# Nanobody mutations at the surface of a DUF4256 protein

The target is a bacterial DUF4256 domain-containing protein.

Target sequence: MLSLLKARFEKNVNRHRGLAWADVQAKLEANPEKLWSLQEMDKTGGEPDVVGYDDKTGEYLFYDCSAESPKGRRSVCYDKEALEARKENKPKNSATALAADMGISLLTEEEYRNLQEFGKYDTKTSSWVHTPAAIRKLGGAIFCDRRYGHVFLYHNGADSYYAARGFRGSLRV

Starting nanobody: QLQLVESGGGLVQAGGSMRLSCAASRNVINDFVGWHRQAPGKQRELVAKITEYGTGYADSVKGRFTISRDNTKNTVYLQMNSLKVEDTAVYYCAARDPLTFESYWGQGTQVTVSS

Modelled complex:
Amino acid sequence: MLSLLKARFEKNVNRHRGLAWADVQAKLEANPEKLWSLQEMDKTGGEPDVVGYDDKTGEYLFYDCSAESPKGRRSVCYDKEALEARKENKPKNSATALAADMGISLLTEEEYRNLQEFGKYDTKTSSWVHTPAAIRKLGGAIFCDRRYGHVFLYHNGADSYYAARGFRGSLRV
Amino acid sequence: QLQLVESGGGLVQAGGSMRLSCAASRNVINDFVGWHRQAPGKQRELVAKITEYGTGYADSVKGRFTISRDNTKNTVYLQMNSLKVEDTAVYYCAARDPLTFESYWGQGTQVTVSS
Repeated sequence: MLSLLKARFEKNVNRHRGLAWADVQAKLEANPEKLWSLQEMDKTGGEPDVVGYDDKTGEYLFYDCSAESPKGRRSVCYDKEALEARKENKPKNSATALAADMGISLLTEEEYRNLQEFGKYDTKTSSWVHTPAAIRKLGGAIFCDRRYGHVFLYHNGADSYYAARGFRGSLRV
Repeated sequence: QLQLVESGGGLVQAGGSMRLSCAASRNVINDFVGWHRQAPGKQRELVAKITEYGTGYADSVKGRFTISRDNTKNTVYLQMNSLKVEDTAVYYCAARDPLTFESYWGQGTQVTVSS
């Protein structure tokens, strides 16, 4: 896993200007449970990479940086409550449940827009993002994509799911 | 605050079995709970995890180790079968809060597998 992340880091310098791989590697070696989460992100097609560093906490920020929503994390509704409330055609999993099982968080809208500063993502797919409680309590959830060169935020029922919709995660190390 | 206490380690012959316990000071059903190990001269590794939604294992222990949970006792278990000398390590229980991502660690329990 570390060799793969190193190669990705070195290939995509624009994502982590001013950061050194040796420092990232040291943090990953000290946090094997986080390295396991990155392995799960990559196994499901997310292609995680370093996109920042939080000076206040001393943590590196990882996002799923695959060109499209991770292939192994599509056809999911938003959360377990929505999945269990369906009367028919339940998906096998939900975005927030799978994220929790992998030890990661969904991107917020702000984090998603930050990701889109590094490249063109979700031009054919879409990704659930963290849904504020005010929206979720009314039965909805939010997702993002990129169309016509622009990033869009839109909504659907939390119980909806589609083959071209998954989620992207974040992980702090 | 969450306190974790491991027990059940000791000496076992290769091919044998052993069960580790991790007693938690509160319910951990919603936490990312893992068993880690650190062999002498090696880096710490995650060997098994359990969440509300499922379990996962390192390739080196898959098929031999089983993680489970008894929520009425706030206890997480690691059943280790077909033990190998390479499984010799200090085993740690850890739990991570799914909202704050704060991690809590036990003190560790030694497992020694003799040939």

The target site includes one helical stretch bearing Glu33, Lys34 and Trp36, another bearing Asp101, a loop from Gly103 to Ser105, and a strand around Leu171.

All structures and binding changes here are computed predictions, not measurements. Every mutation is in the binder, and the starting nanobody is the first running best. Numbering is sequential along each chain.

## Arginine 96 to tryptophan

Problem: In CDR3, Arg96 hydrogen-bonds to the target's Gly103 backbone, near positively charged Lys34. Assume tryptophan replaces it. Is binding predicted to drop?

Solution: Yes, it is predicted to drop sharply, with no reliable pose. Tryptophan removes a like-charge pairing, but its rigid ring probably cannot reproduce arginine's flexible reach.

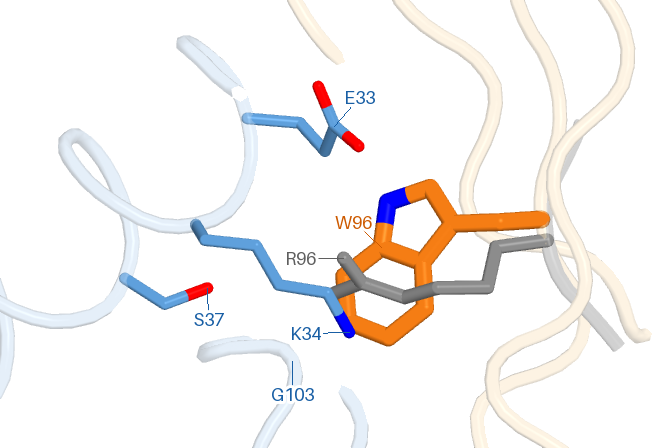
Arginine 96 (gray) to tryptophan (orange), with target Glu33, Lys34, Ser37 and Gly103 (blue). Throughout, dashed lines are the polar contacts of just the one model drawn; some don't hold up in repeat predictions, and the text doesn't count them.

## Glycine 54 to serine

Problem: The backbone of Gly54, in CDR2, hydrogen-bonds to target Asp101. What does serine here do to the strength of the complex?

Solution: It is predicted to weaken it. Serine also bonds to Asp101, and binder Arg96 gains a hydrogen bond to target Ser37, so the contacts do not explain the loss.

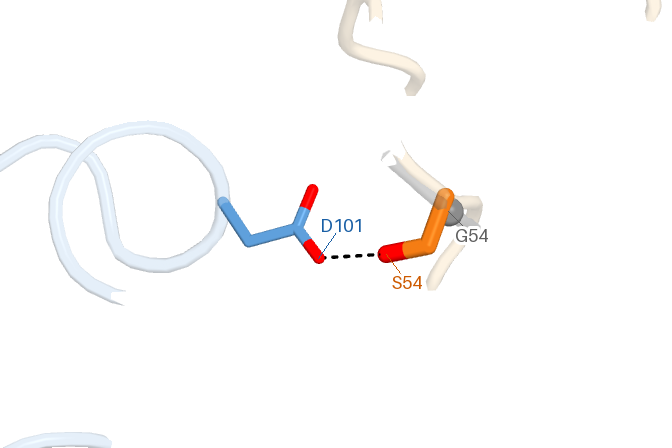
Glycine 54 to serine, beside target Asp101.

## Serine 103 to aspartate

Problem: Ser103, in CDR3, grazes target Glu33. Would aspartate here hurt how the binder sticks?

Solution: Yes, it is predicted to hurt badly, leaving the pose uncertain. Repulsion from Glu33 may contribute, at least with the rest of this CDR3 unchanged.

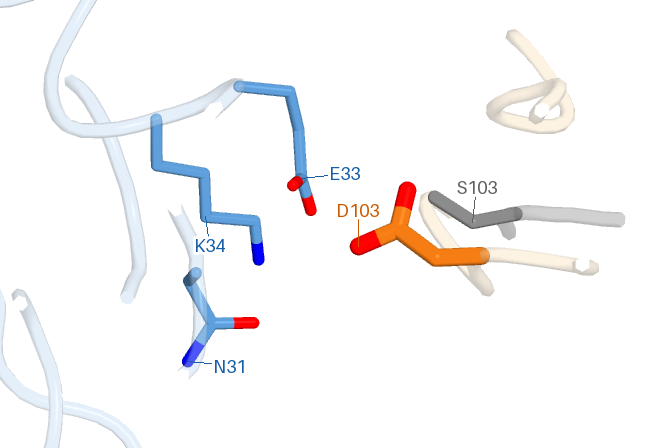
Serine 103 to aspartate, with target Asn31, Glu33 and Lys34.

## Tyrosine 53 to lysine, glycine 54 to alanine, arginine 96 to lysine, serine 103 to valine

Problem: Tyr53, in CDR2, rests against target Lys80, Ala97, Ala100 and Asp101. The other three meet target Asp101, Gly103 and Glu33, respectively. Say whether these mutations raise binding.

Solution: They don't; predicted binding falls steeply, and no dependable pose emerges. Losing tyrosine's broad ring and arginine's branched tip could both matter, but no single mutation can be blamed.

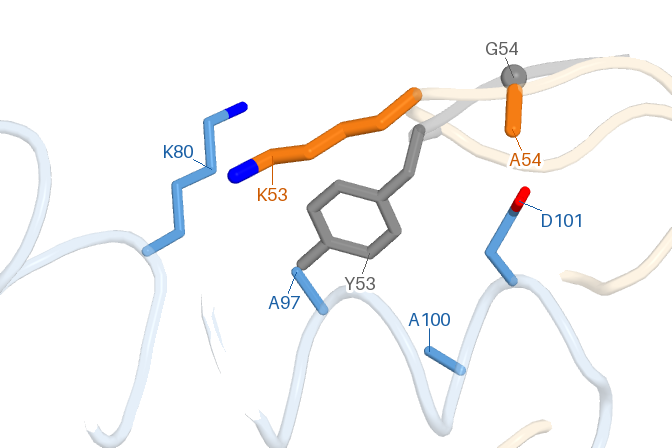
Tyrosine 53 to lysine and glycine 54 to alanine, overlaid on the earlier pose, with target Lys80, Ala97, Ala100 and Asp101.

## Phenylalanine 32 to leucine, threonine 51 to tyrosine, arginine 96 to glutamine, phenylalanine 101 to histidine

Problem: Phe32 (CDR1) lies against target Trp36 and Gly103, and Thr51 (CDR2) hydrogen-bonds to target Asp101. In CDR3, Arg96 bonds to target Gly103 and Phe101 brushes target Ser105. Would this mutant outcompete the running best?

Solution: No, it is predicted to lose heavily and cannot be placed reliably. Several contacts are probably disturbed at once.

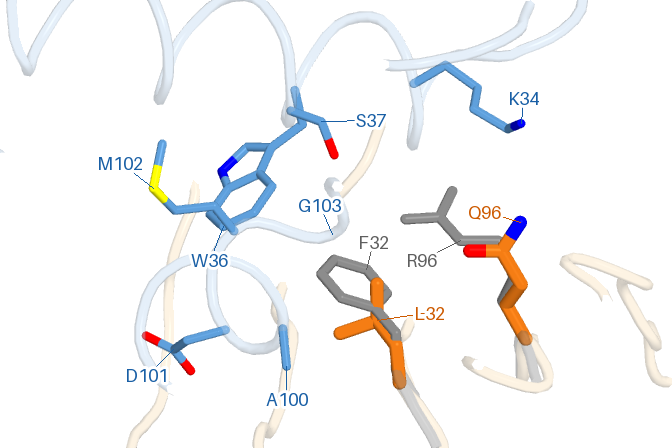
Phenylalanine 32 to leucine and arginine 96 to glutamine, overlaid on the earlier pose, near target Lys34, Trp36 and Gly103.

## Arginine 96 to glutamine

Problem: Assume only Arg96, the partner of target Gly103, becomes glutamine. Is binding predicted to drop?

Solution: Yes, a large drop is predicted, without a settled pose. Glutamine can donate hydrogen bonds but is shorter and neutral, which suggests that arginine's length or charged tip matters.

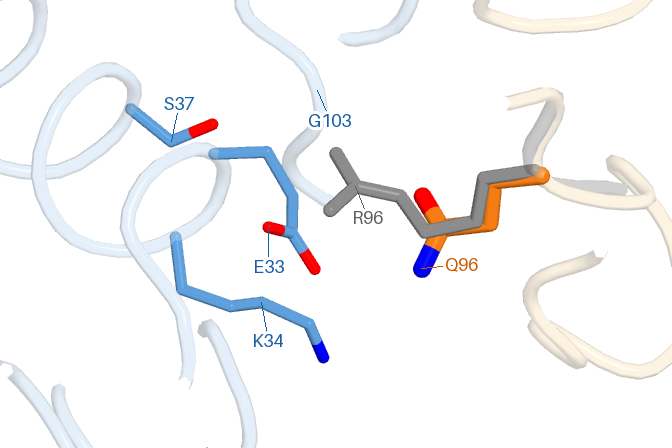
Arginine 96 to glutamine, overlaid on the earlier pose, with target Glu33, Lys34, Ser37 and Gly103.

## Glycine 54 to serine, serine 103 to aspartate

Problem: Gly54 bonds to target Asp101, while Ser103 skims target Glu33. What do these mutations together do to the complex?

Solution: They greatly weaken it in the prediction, and its geometry is unclear. Each is unfavorable alone on this background, and neither appears to offset the other.

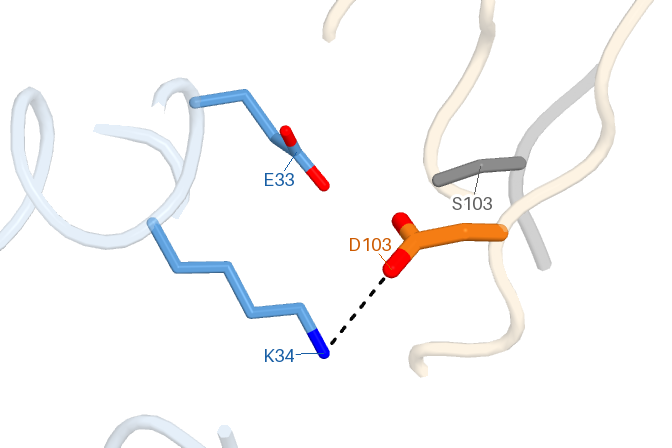
Serine 103 to aspartate, beside target Glu33 and Lys34.

## Phenylalanine 101 to threonine, serine 103 to aspartate

Problem: Phe101 and Ser103 make only glancing contact with target Ser105 and Glu33, respectively. Would these two mutations hurt how the binder sticks?

Solution: No, they are predicted to help greatly, and this mutant becomes the running best. Thr101 nestles against target Ile104 and Leu171, hydrogen-bonds to the target's Arg172 backbone, and uses its own backbone to bond to target Lys34. Asp103 sits near the like charge of target Glu33.

Elsewhere, binder Phe32 adds packing against target Asp101 and Met102, and framework Arg44 gains a salt bridge to Glu33, while CDR2 loses some contact with Asp101. Since the aspartate alone fares badly, threonine appears responsible, probably because a small polar side chain fits where a ring cannot.

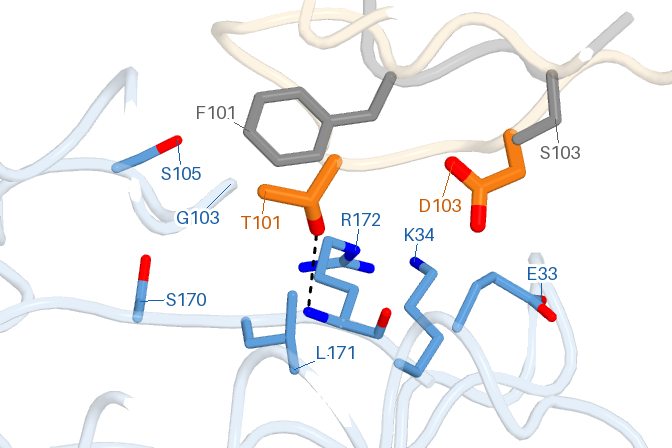
Phenylalanine 101 to threonine and serine 103 to aspartate, near target Glu33, Lys34, Leu171 and Arg172.

## Lysine 49 to asparagine

Problem: Lys49, in CDR2, forms a salt bridge with target Asp101 and hydrogen-bonds to its backbone. Say whether asparagine here raises binding.

Solution: It doesn't; predicted binding is much lower, with no trustworthy pose. Short, neutral asparagine cannot form the salt bridge and probably falls short of the backbone.

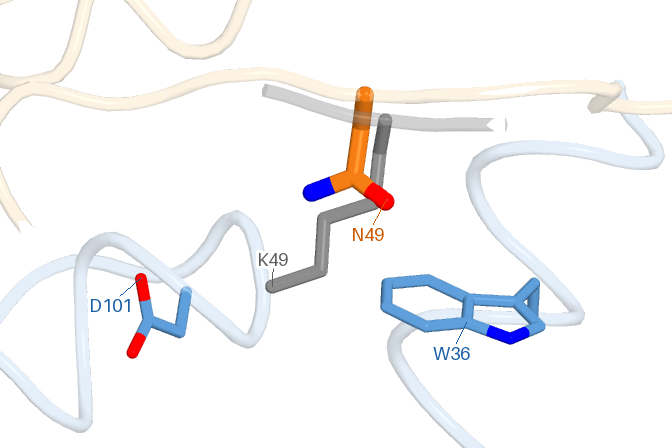
Lysine 49 to asparagine, with target Trp36 and Asp101.

## Aspartate 103 to arginine

Problem: Binder Asp103 lies close to target Glu33, another negative charge. Would the arginine mutant outcompete the running best?

Solution: No, it is expected to lose by a wide margin, and its pose is unresolved. Simple charge pairing would suggest the opposite. Arginine's bulk or the target's nearby Lys34 may interfere.

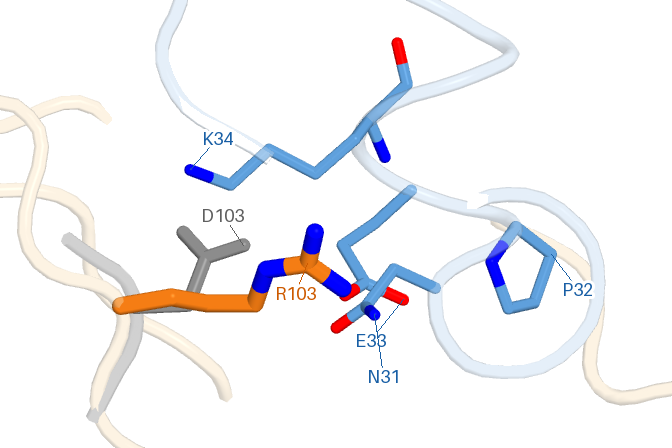
Aspartate 103 to arginine, overlaid on the earlier pose, with target Asn31 through Lys34.

## Lysine 49 to proline

Problem: Assume proline replaces Lys49, which holds both the side chain and backbone of target Asp101. Is binding predicted to drop?

Solution: Yes, it is predicted to plunge, with no convincing pose. Like asparagine, proline lacks lysine's reach and charge, and it may also distort the binder's backbone.

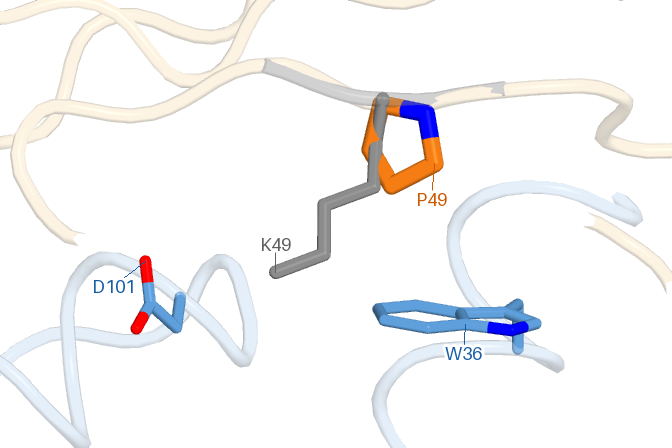
Lysine 49 to proline, overlaid on the earlier pose, with target Trp36 and Asp101.

## Aspartate 31 to tyrosine, phenylalanine 32 to leucine, glycine 54 to serine, leucine 99 to aspartate

Problem: In CDR1, Asp31 has no lasting contact, while Phe32 presses against target Trp36 and Asp101 through Gly103. Gly54 now only grazes Asp101, and the backbone of Leu99 (CDR3) bonds to target Ser105. What do these mutations do to the complex?

Solution: They are predicted to strengthen it, and all four enter the running best. Ser54 hydrogen-bonds to Asp101, Asp99 keeps the backbone bond, and Tyr31 finds no steady partner. Leu32 makes only light contact, framework His36 and Leu46 lose packing, and binder Lys49 loses its bond to the target backbone. Serine's bond may help in this altered setting, but its contribution is not isolated.

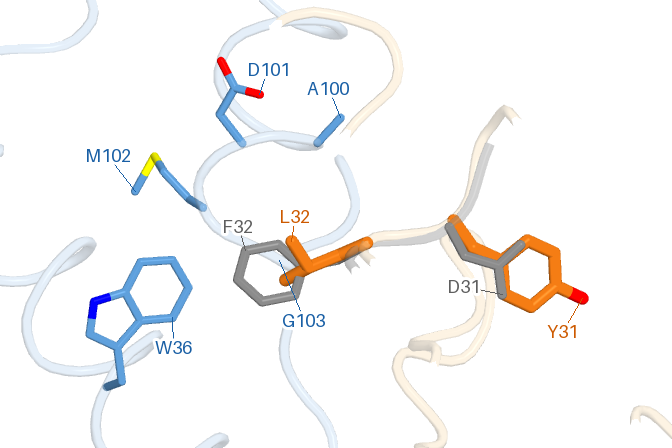
Phenylalanine 32 to leucine and aspartate 31 to tyrosine, with target Trp36 and Ala100 through Gly103.

## Leucine 32 to phenylalanine

Problem: Leu32 just reaches target Trp36, Ala100 and Gly103. Would restoring phenylalanine hurt how the binder sticks?

Solution: No, it is predicted to help, giving a new running best. The ring again covers target Trp36, Asp101, Met102 and Gly103. Binder Leu46 regains Trp36, and Lys49 regains the Asp101 backbone. A flat ring probably fills this patch better, suggesting that the previous mutant improves despite its leucine.

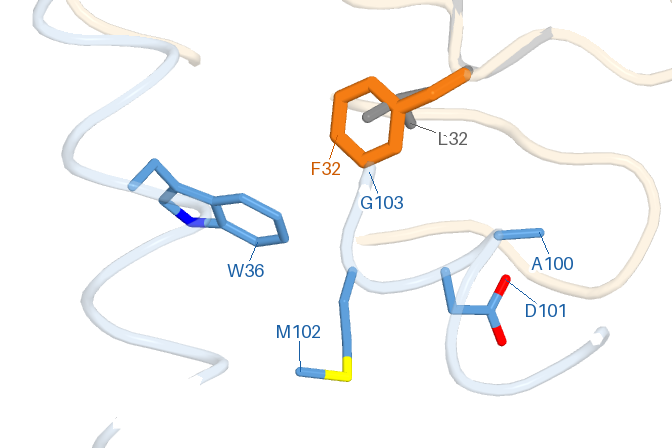
Leucine 32 to phenylalanine, with target Trp36 and Ala100 through Gly103.

## Valine 28 to isoleucine, asparagine 30 to glycine, serine 54 to glycine, arginine 96 to tyrosine

Problem: Val28 and Asn30 (CDR1) lack stable contacts, and Ser54 bonds to target Asp101. Arg96 now hydrogen-bonds to the target's Ser37 and its Glu33 and Gly103 backbones. Say whether these mutations raise binding.

Solution: They don't; computed binding falls far, and the placement is unreliable. Losing arginine's hydrogen bonds is a likely cause, although the other mutations may contribute.

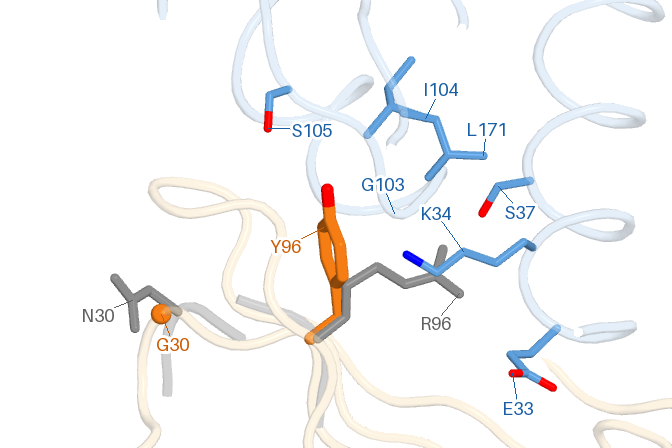
Arginine 96 to tyrosine and asparagine 30 to glycine, overlaid on the earlier pose, with target Glu33, Lys34, Ser37 and Gly103.

## Phenylalanine 32 to isoleucine, lysine 49 to arginine, arginine 96 to histidine, aspartate 103 to serine

Problem: Phe32 and Lys49 both contact target Trp36 and Asp101, Arg96 bridges target Glu33 and Gly103, and Asp103 neighbors Glu33. Would this mutant outcompete the running best?

Solution: No, it is predicted to trail far behind, with no clear pose. Losing the ring at 32 and the reach at 96 plausibly costs it, though the four effects cannot be separated.

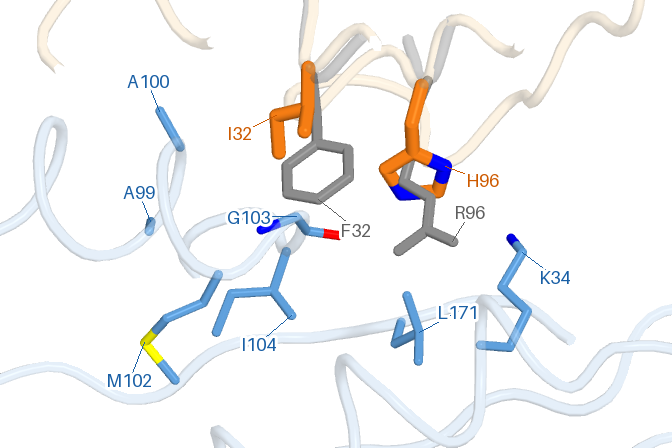
Phenylalanine 32 to isoleucine and arginine 96 to histidine, overlaid on the earlier pose, near target Lys34, Met102 and Gly103.

## What the target wants from a binder

The best design overall comes from leucine 32 to phenylalanine and is predicted to bind far better than the start. It differs from the start by carrying Tyr31, Ser54, Asp99, Thr101 and Asp103.

Final sequence: QLQLVESGGGLVQAGGSMRLSCAASRNVINYFVGWHRQAPGKQRELVAKITEYSTGYADSVKGRFTISRDNTKNTVYLQMNSLKVEDTAVYYCAARDPDTTEDYWGQGTQVTVSS

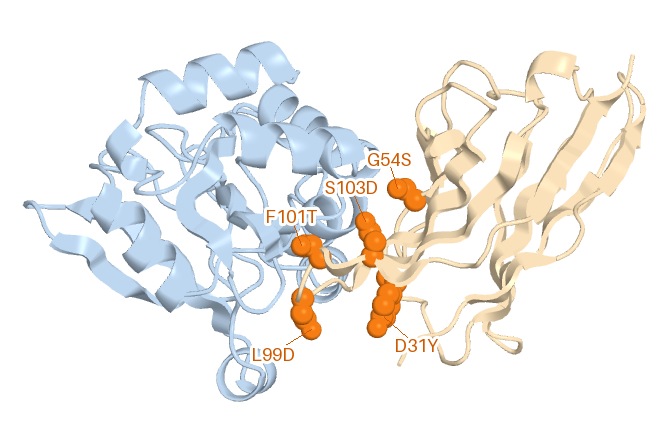
The final complex, with the target pale blue, the binder pale orange and side chains that differ from the start as orange spheres.

The predictions favor an aromatic ring at binder position 32 against target Trp36, lysine at 49 reaching target Asp101, arginine at 96 linking the target's helix and loop, and small, polar threonine at 101 beside target Ile104 and Leu171. In support, binder Thr51 and Ser54 offer hydroxyls to Asp101, Tyr53 covers the same helix, and Arg44 pairs with target Glu33.

They disfavor replacing binder Arg96 or Lys49, shrinking Phe32 to leucine, and placing arginine at 103. Ser54 and Asp103 call for care: each lowers predicted binding in the starting nanobody, and they appear in improved mutants only alongside Thr101.